Interviewer: Which surface of the target does the binder cover?

Designer: The target is shikimate kinase from an unclassified Eubacteriales bacterium. The binder lies across several helices and their neighboring loops, where hydrophobic patches sit among charged side chains. Every structure and outcome here comes from computation, with nothing measured at the bench.

Interviewer: The target sequence is: MKIALIGFMGSGKTTISKGLSNKMGYTFLDMDSIIETEMKLSVTQIFESYGEIGFRDIETKTLKNSINQDNIVIATGGGIVKKEENRKLLKDACISIYLKATEEQIYKNTENDTTRPLLNVPNKMEVIEKMMSERRPLYEKTADIVIDVTNRCVDDIVNEILEILNKRRI

The starting design, a 68-residue minibinder, is: MTFKEALELFESLNEEEQDEFIKAAKVNVEQIRREGMEGLPEDYKILYQAVLNGDKKKYYKKLKELAS

Predicted complex (target, then binder):
Amino acid sequence: MKIALIGFMGSGKTTISKGLSNKMGYTFLDMDSIIETEMKLSVTQIFESYGEIGFRDIETKTLKNSINQDNIVIATGGGIVKKEENRKLLKDACISIYLKATEEQIYKNTENDTTRPLLNVPNKMEVIEKMMSERRPLYEKTADIVIDVTNRCVDDIVNEILEILNKRRI
Amino acid sequence: MTFKEALELFESLNEEEQDEFIKAAKVNVEQIRREGMEGLPEDYKILYQAVLNGDKKKYYKKLKELAS
């Protein structure tokens, strides 16, 4: 199987993908790490040099190469679903799992310093809400499986995913 | 926090604290940029670009406009 985890920043894609791949004996692929290694640049530097459109094009190339492997769990970037070609690749080649969290949970998971909660950017919750109103339909349209991760530990989420995947094999 | 609340916070900080705030805010804006900022209002993109550039004067000026 080829499994891809999709979801907004702060949904736990990397941690859950790693736990899932471990339990399945599958290869773990972190797309952002692969991109950084191949480009010899950080994602921040790639955005500065190539812009968002260039980064989405790089994501497409990396996704195409990754799906040539089998028995993989792919942690994707939260914006991968913005490009239609990426949505099609995920739908056609992967079992895509949407890690769904509330905007409040996303806000908490992306706080800079929990002892000084006012160090976040202004209107961060409004920005998350605006982005999620546009993004959530794309995640749901792309996903084969939707998992609510709000207020849940990684082990419970991984076990639920494993149960669902075992049922689909029947 | 609202733009008005953010303005009041920033005005309460000394210069060193303002520099620390901009450094911490840059981490948040980099996360938001990775998700894609194209759909955000232009004023928010200007404010956030000032954070990415470390330009606290431009950040403060734009924040005052947004809080009014």

Each mutant is compared with the best design so far, the incumbent, and swaps always refer to the binder. What happens with E35K, G39A and L63F together?

Designer: E35, in helix 2, nestles against target F8, M9 and G78, hydrogen-bonds to M9, R56 and R135, and forms a salt bridge with R135. G39 and L63 only graze target E134 and P122. The mutant is predicted to destabilize the complex severely, leaving no reliable pose. Lysine near R135 probably turns attraction into repulsion, though the other swaps may contribute.

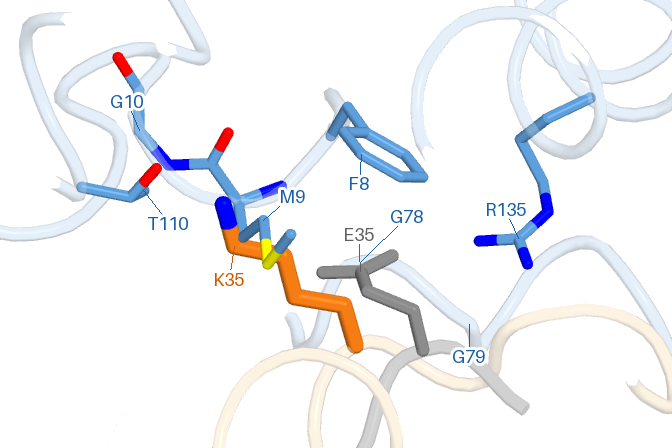
E35K is overlaid on the incumbent's pose near target F8, M9 and R135, with the old side chain gray, the new one orange and target residues blue. These views use one predicted model apiece and draw its polar contacts as dashes; some don't hold up in repeat predictions, and the text doesn't count them.

Interviewer: And E30R alone?

Designer: E30, in helix 2, rests on target T44. The modelled interaction gets weaker. Arginine still rests on T44, so contacts don't explain the loss; the reversed charge may matter.

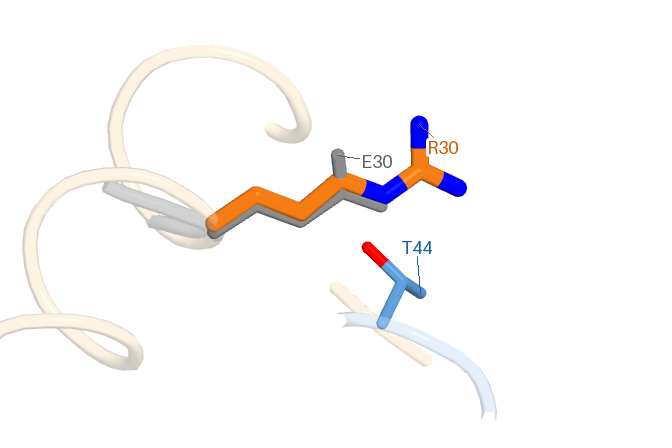
E30R is shown with target T44.

Interviewer: What about Y48G?

Designer: Y48, in helix 3, lies against target V121 and V127 and hydrogen-bonds to the P122 backbone. The swap is predicted to destabilize the complex greatly, and the binder's placement becomes uncertain. Glycine removes the ring and its hydroxyl, and may loosen the helix too.

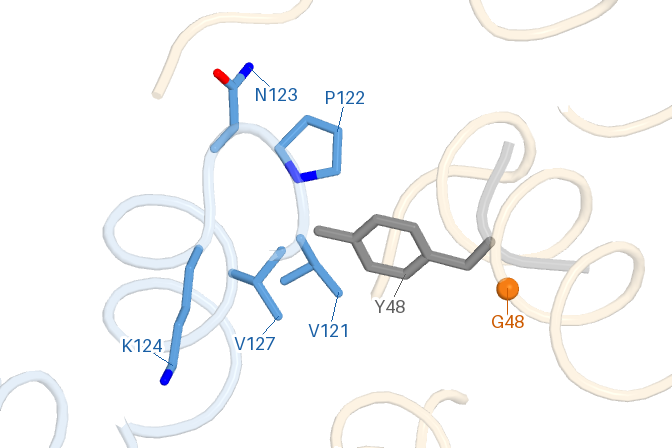
Y48G is shown with target V121, P122 and V127.

Interviewer: How do E38F, G39D and L63K fare?

Designer: Loop residue E38 sits near the like-charged target E52, while G39 brushes target E134 and L63, in helix 4, brushes P122. The modelled interaction gets far weaker, with no dependable pose. Aspartate may bring new repulsion near E134, or lysine may disturb the binder's core, but neither is isolated.

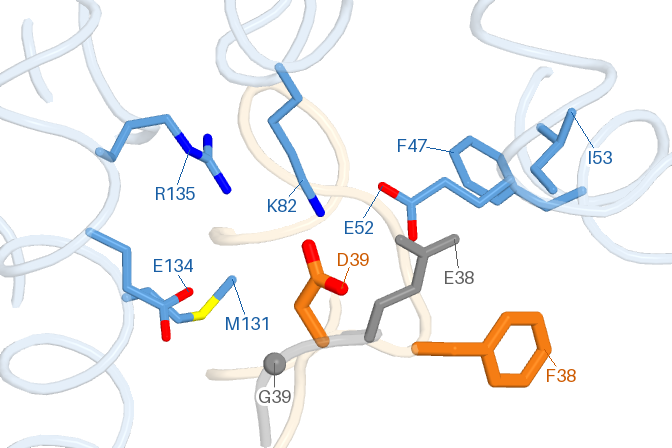
E38F and G39D are overlaid on the incumbent's pose near target E52, K82 and E134.

Interviewer: What of V27I, N28H and P41I?

Designer: In helix 2, V27 skims target N112, and N28 hydrogen-bonds to N112 and the backbone of V121, which it also leans on. Loop residue P41 meets target K130. Together the swaps are predicted to destabilize the complex sharply, and no convincing arrangement emerges. Altered hydrogen bonding or a loop without its proline could be responsible.

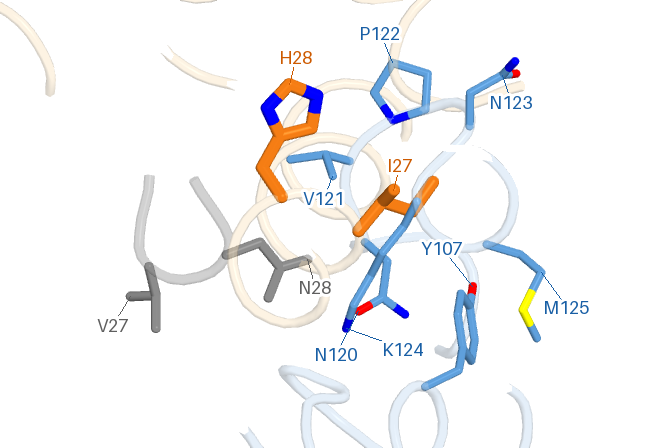
N28H and V27I are overlaid on the incumbent's pose near target N120, V121 and K124.

Interviewer: Suppose the only swap is Y59H.

Designer: Y59, in helix 4, sits against target P122. The modelled interaction gets much weaker, without a trustworthy pose. The smaller, more polar histidine may cover proline poorly or support the binder's fold less well.

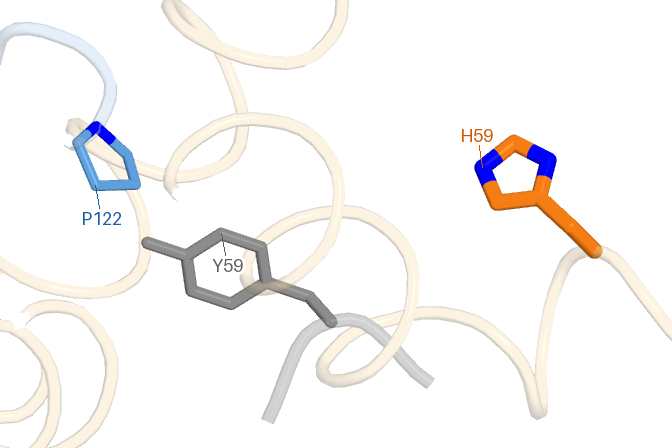
Y59H is overlaid on the incumbent's pose beside target P122.

Interviewer: Where do F3A, A24E and I32Y lead?

Designer: F3, in helix 1, covers target P122 and N123 and has a backbone hydrogen bond to N123. In helix 2, A24 touches target L119 and bonds through its backbone to N112, while I32 contacts V127 and M131. The set is predicted to destabilize the complex heavily, leaving the pose unresolved. A lost ring, a charge beside leucine and crowding at position 32 are all plausible causes.

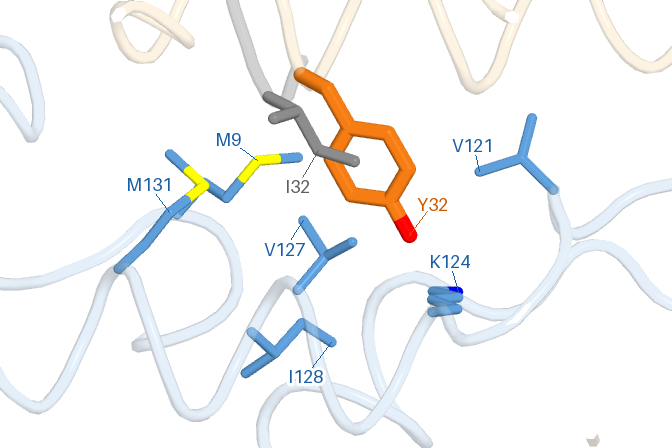
I32Y is shown with target V127, I128 and M131.

Interviewer: And R33E, E35L and G36H?

Designer: R33 lies on target F47 and pairs with E48. E35 has its network around target M9 and R135, and loop residue G36 lightly touches target residues including R56 and M131. The modelled interaction gets drastically weaker, with no settled pose. The mutant gives up charge pairing with E48 and R135 and adds bulk at a glycine, any of which might hurt.

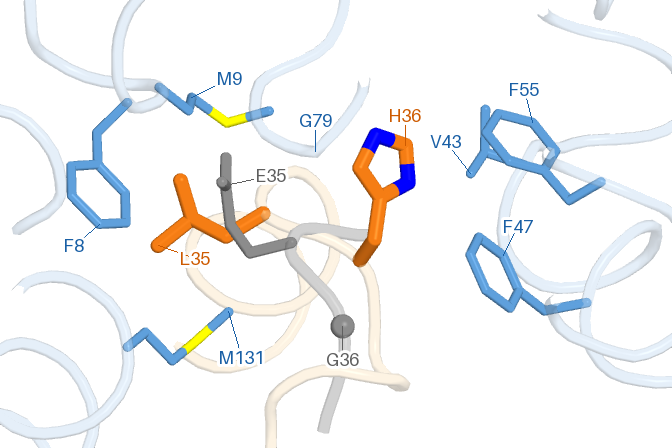
E35L and G36H are shown with target F8, M9, F47 and M131.

Interviewer: What does R34V do?

Designer: R34, in helix 2, contacts target V43, and its backbone hydrogen-bonds to R56. The swap is predicted to destabilize the complex substantially. Valine keeps both contacts, but binder A24 loses its bond to target N112, and binder N28 trades the V121 backbone for K124. Valine suits helices poorly, so it may shift helix 2.

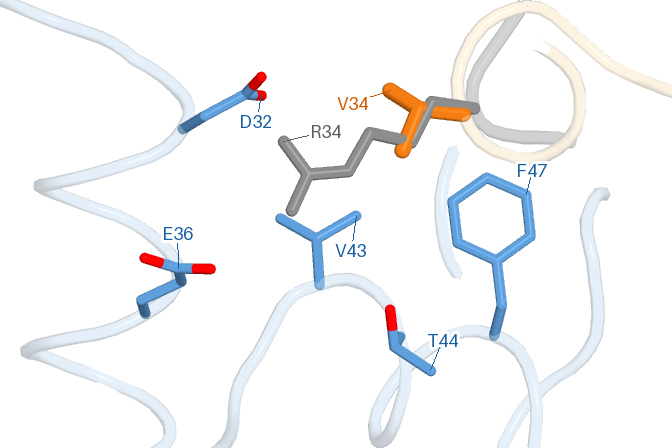
R34V is shown with target D32, E36 and V43.

Interviewer: How about A6R, A25M and Y44E?

Designer: A6, in helix 1, rests on target P122, and A25, in helix 2, grazes N112, L119 and V121. Y44, in helix 3, lies against target E126 and V127 and hydrogen-bonds to E126. The modelled interaction gets far weaker, and the binder cannot be placed with confidence. Long side chains may not fit where the alanines sit, and glutamate may repel E126.

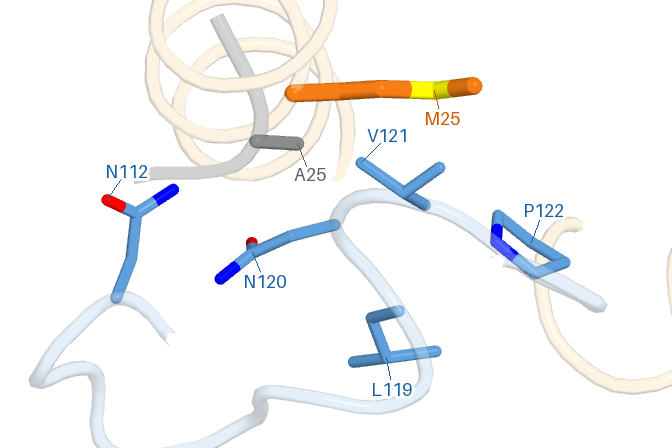
A25M is shown with target N112, L119 and V121.

Interviewer: What follows from E20D?

Designer: E20, in helix 2, has no lasting contact with the target. The modelled interaction is essentially unchanged, so the incumbent stays. Aspartate makes no lasting contact either, although binder L40 now reaches target M131. Keeping the charge at a position off the interface probably disturbs little.

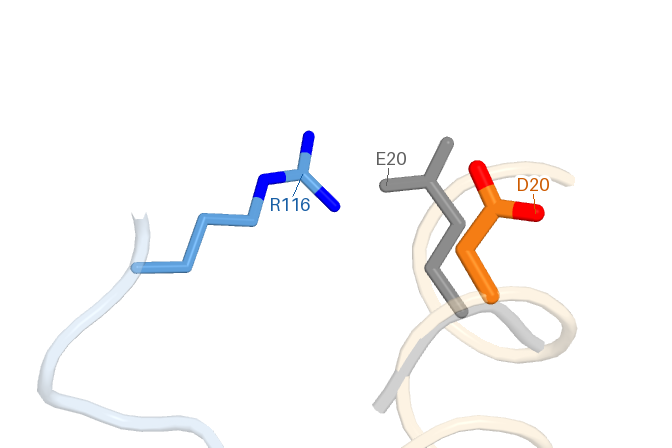
E20D is shown with target R116.

Interviewer: And Y44I by itself?

Designer: This replaces the tyrosine that touches target V127 and hydrogen-bonds to E126. It is predicted to stabilize the complex, and the mutant becomes the incumbent. Isoleucine only skims target N123 and V127, but binder V29 now meets target V121, and binder L40 meets M131. The smaller side chain may let nearby hydrophobic surfaces settle together.

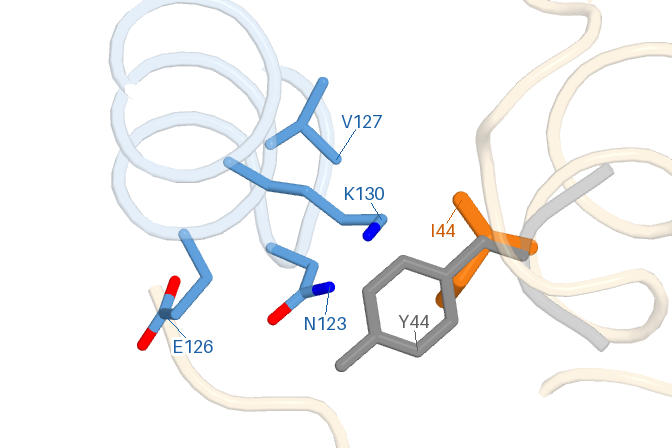
Y44I is shown with target N123, E126 and V127.

Interviewer: With I44 carried forward, what does A25T do?

Designer: A25 lightly touches target N112, L119 and V121. The modelled interaction gets weaker. Threonine presses on V121, while binder N28 loses its bond to that residue's backbone and gains one to K124. The extra bulk may nudge the helix away from the target loop.

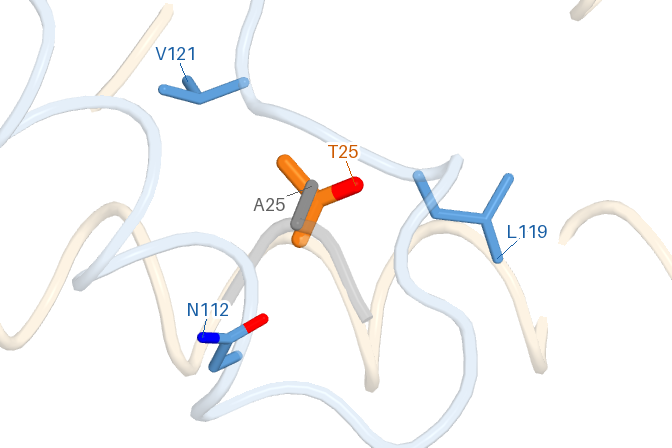
A25T is shown with target N112, L119 and V121.

Interviewer: What about L9K, A24V and R33T?

Designer: L9, in helix 1, contacts target L118, A24 has its backbone bond to N112, and R33 engages F47 and E48. These swaps are predicted to destabilize the complex severely, and no reliable pose remains. Charge replaces a hydrophobic contact and two β-branched residues enter helix 2, so the cost may be shared.

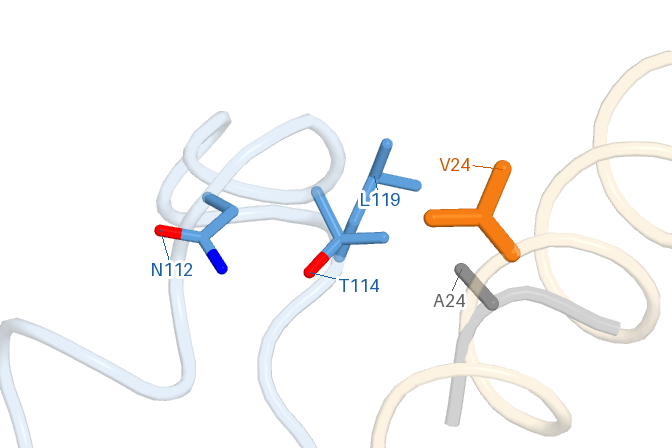
A24V is shown with target N112, T114 and L119.

Interviewer: How do Q31Y, E35N and L47Q turn out?

Designer: Q31, in helix 2, brushes target M9 and T110, and L47, in helix 3, brushes P122. E35 holds its network around target M9 and R135, here also touching M131. The modelled interaction gets much weaker, with the pose in doubt. Losing the acid is one possible cause, though this mutant cannot separate it from the others.

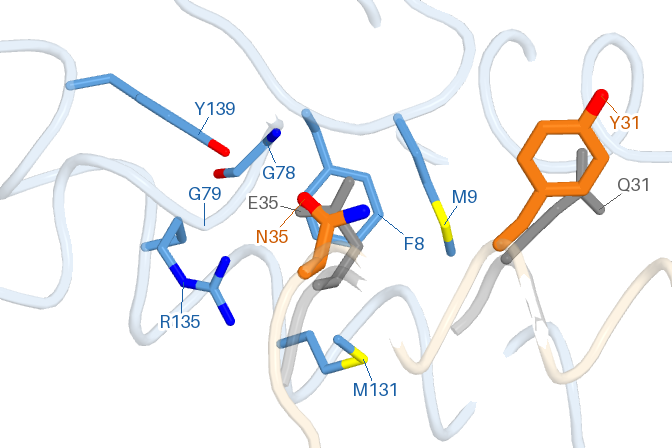
E35N and Q31Y are shown with target F8, M9 and R135.

Interviewer: Then what does E35N do alone?

Designer: It replaces only the glutamate that lies by target F8, M9 and G78 and pairs with R135. That is predicted to destabilize the complex greatly, again without a dependable pose. Asparagine can hydrogen-bond but is shorter and neutral, which suggests this site needs glutamate's charge, its reach or both.

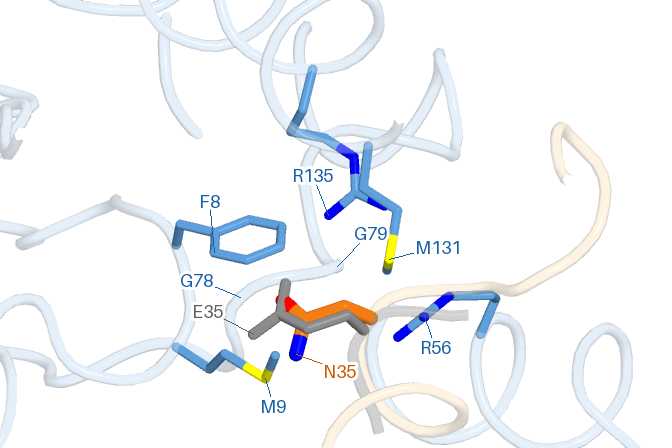
E35N is shown with target M9, R56, G78 and R135.

Interviewer: And F21Y, A24H and N28W together?

Designer: All lie in helix 2. F21 rests on target L119, and A24 bonds through its backbone to N112. In this incumbent, N28 touches target V121 and hydrogen-bonds to the T110 and V121 backbones. The modelled interaction gets stronger, making this mutant the incumbent.

Y21 keeps target L119 and adds a hydrogen bond to the N120 backbone, H24 lies on L119, and W28 spreads across M9, T110, V121, K124 and I128. Binder Q31 gains contact with target M9, and L40 with K130. Meanwhile binder V29 leaves target V121, P41 leaves K130, and R33 loses its salt bridge to E48. Broader hydrophobic burial plausibly outweighs these losses, but no swap can be credited individually.

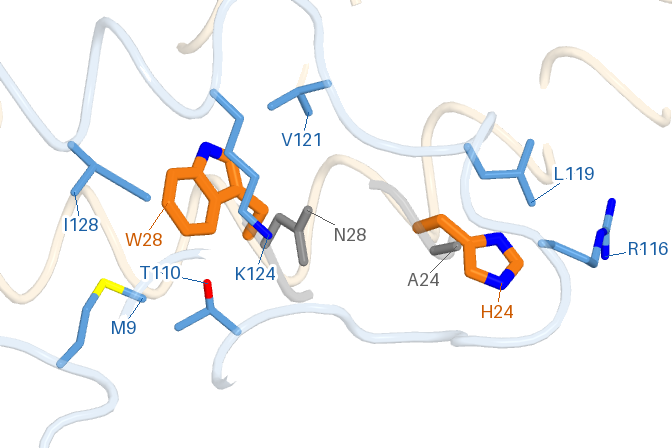
N28W and A24H are shown with target M9, T110, L119, V121, K124 and I128.

Interviewer: Which design is best overall?

Designer: That one, carrying F21Y, A24H, N28W and Y44I. Its modelled interaction is far stronger than the starting design's, and the interface is predicted with confidence.

Its sequence is: MTFKEALELFESLNEEEQDEYIKHAKVWVEQIRREGMEGLPEDIKILYQAVLNGDKKKYYKKLKELAS

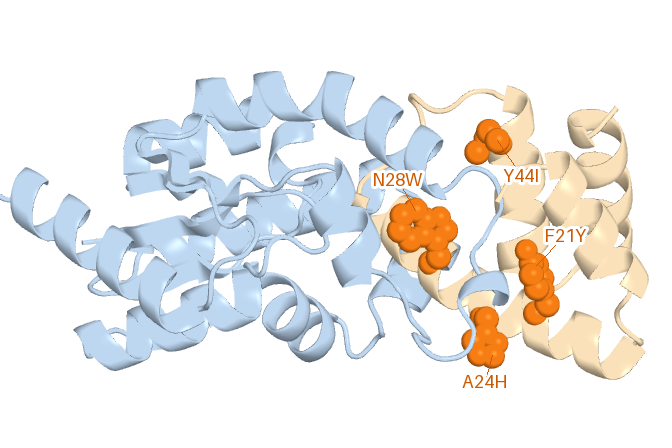
The final complex has the target in pale blue, the binder in pale orange and side chains that differ from the start as orange spheres.

Interviewer: So what does this target want from a binder?

Designer: The predictions favor a helix that places glutamate at binder position 35, beside target M9 and R135, with arginine kept at 34. They also favor broad hydrophobic cover: F3 and A6 on target P122, I32 and L40 around M131, and the combination of Y21, H24 and W28 across L119, V121 and I128. Binder position 44 does better with isoleucine than tyrosine, 25 with alanine than threonine, and 30 with glutamate than arginine.

The predictions argue against removing the acid at 35, putting β-branched residues at 25 or 34, or giving up the tyrosines at 48 and 59, even though neither is among the final design's main contacts. They do not reward polar bonds for their own sake, since both improvements give some up while gaining hydrophobic contact.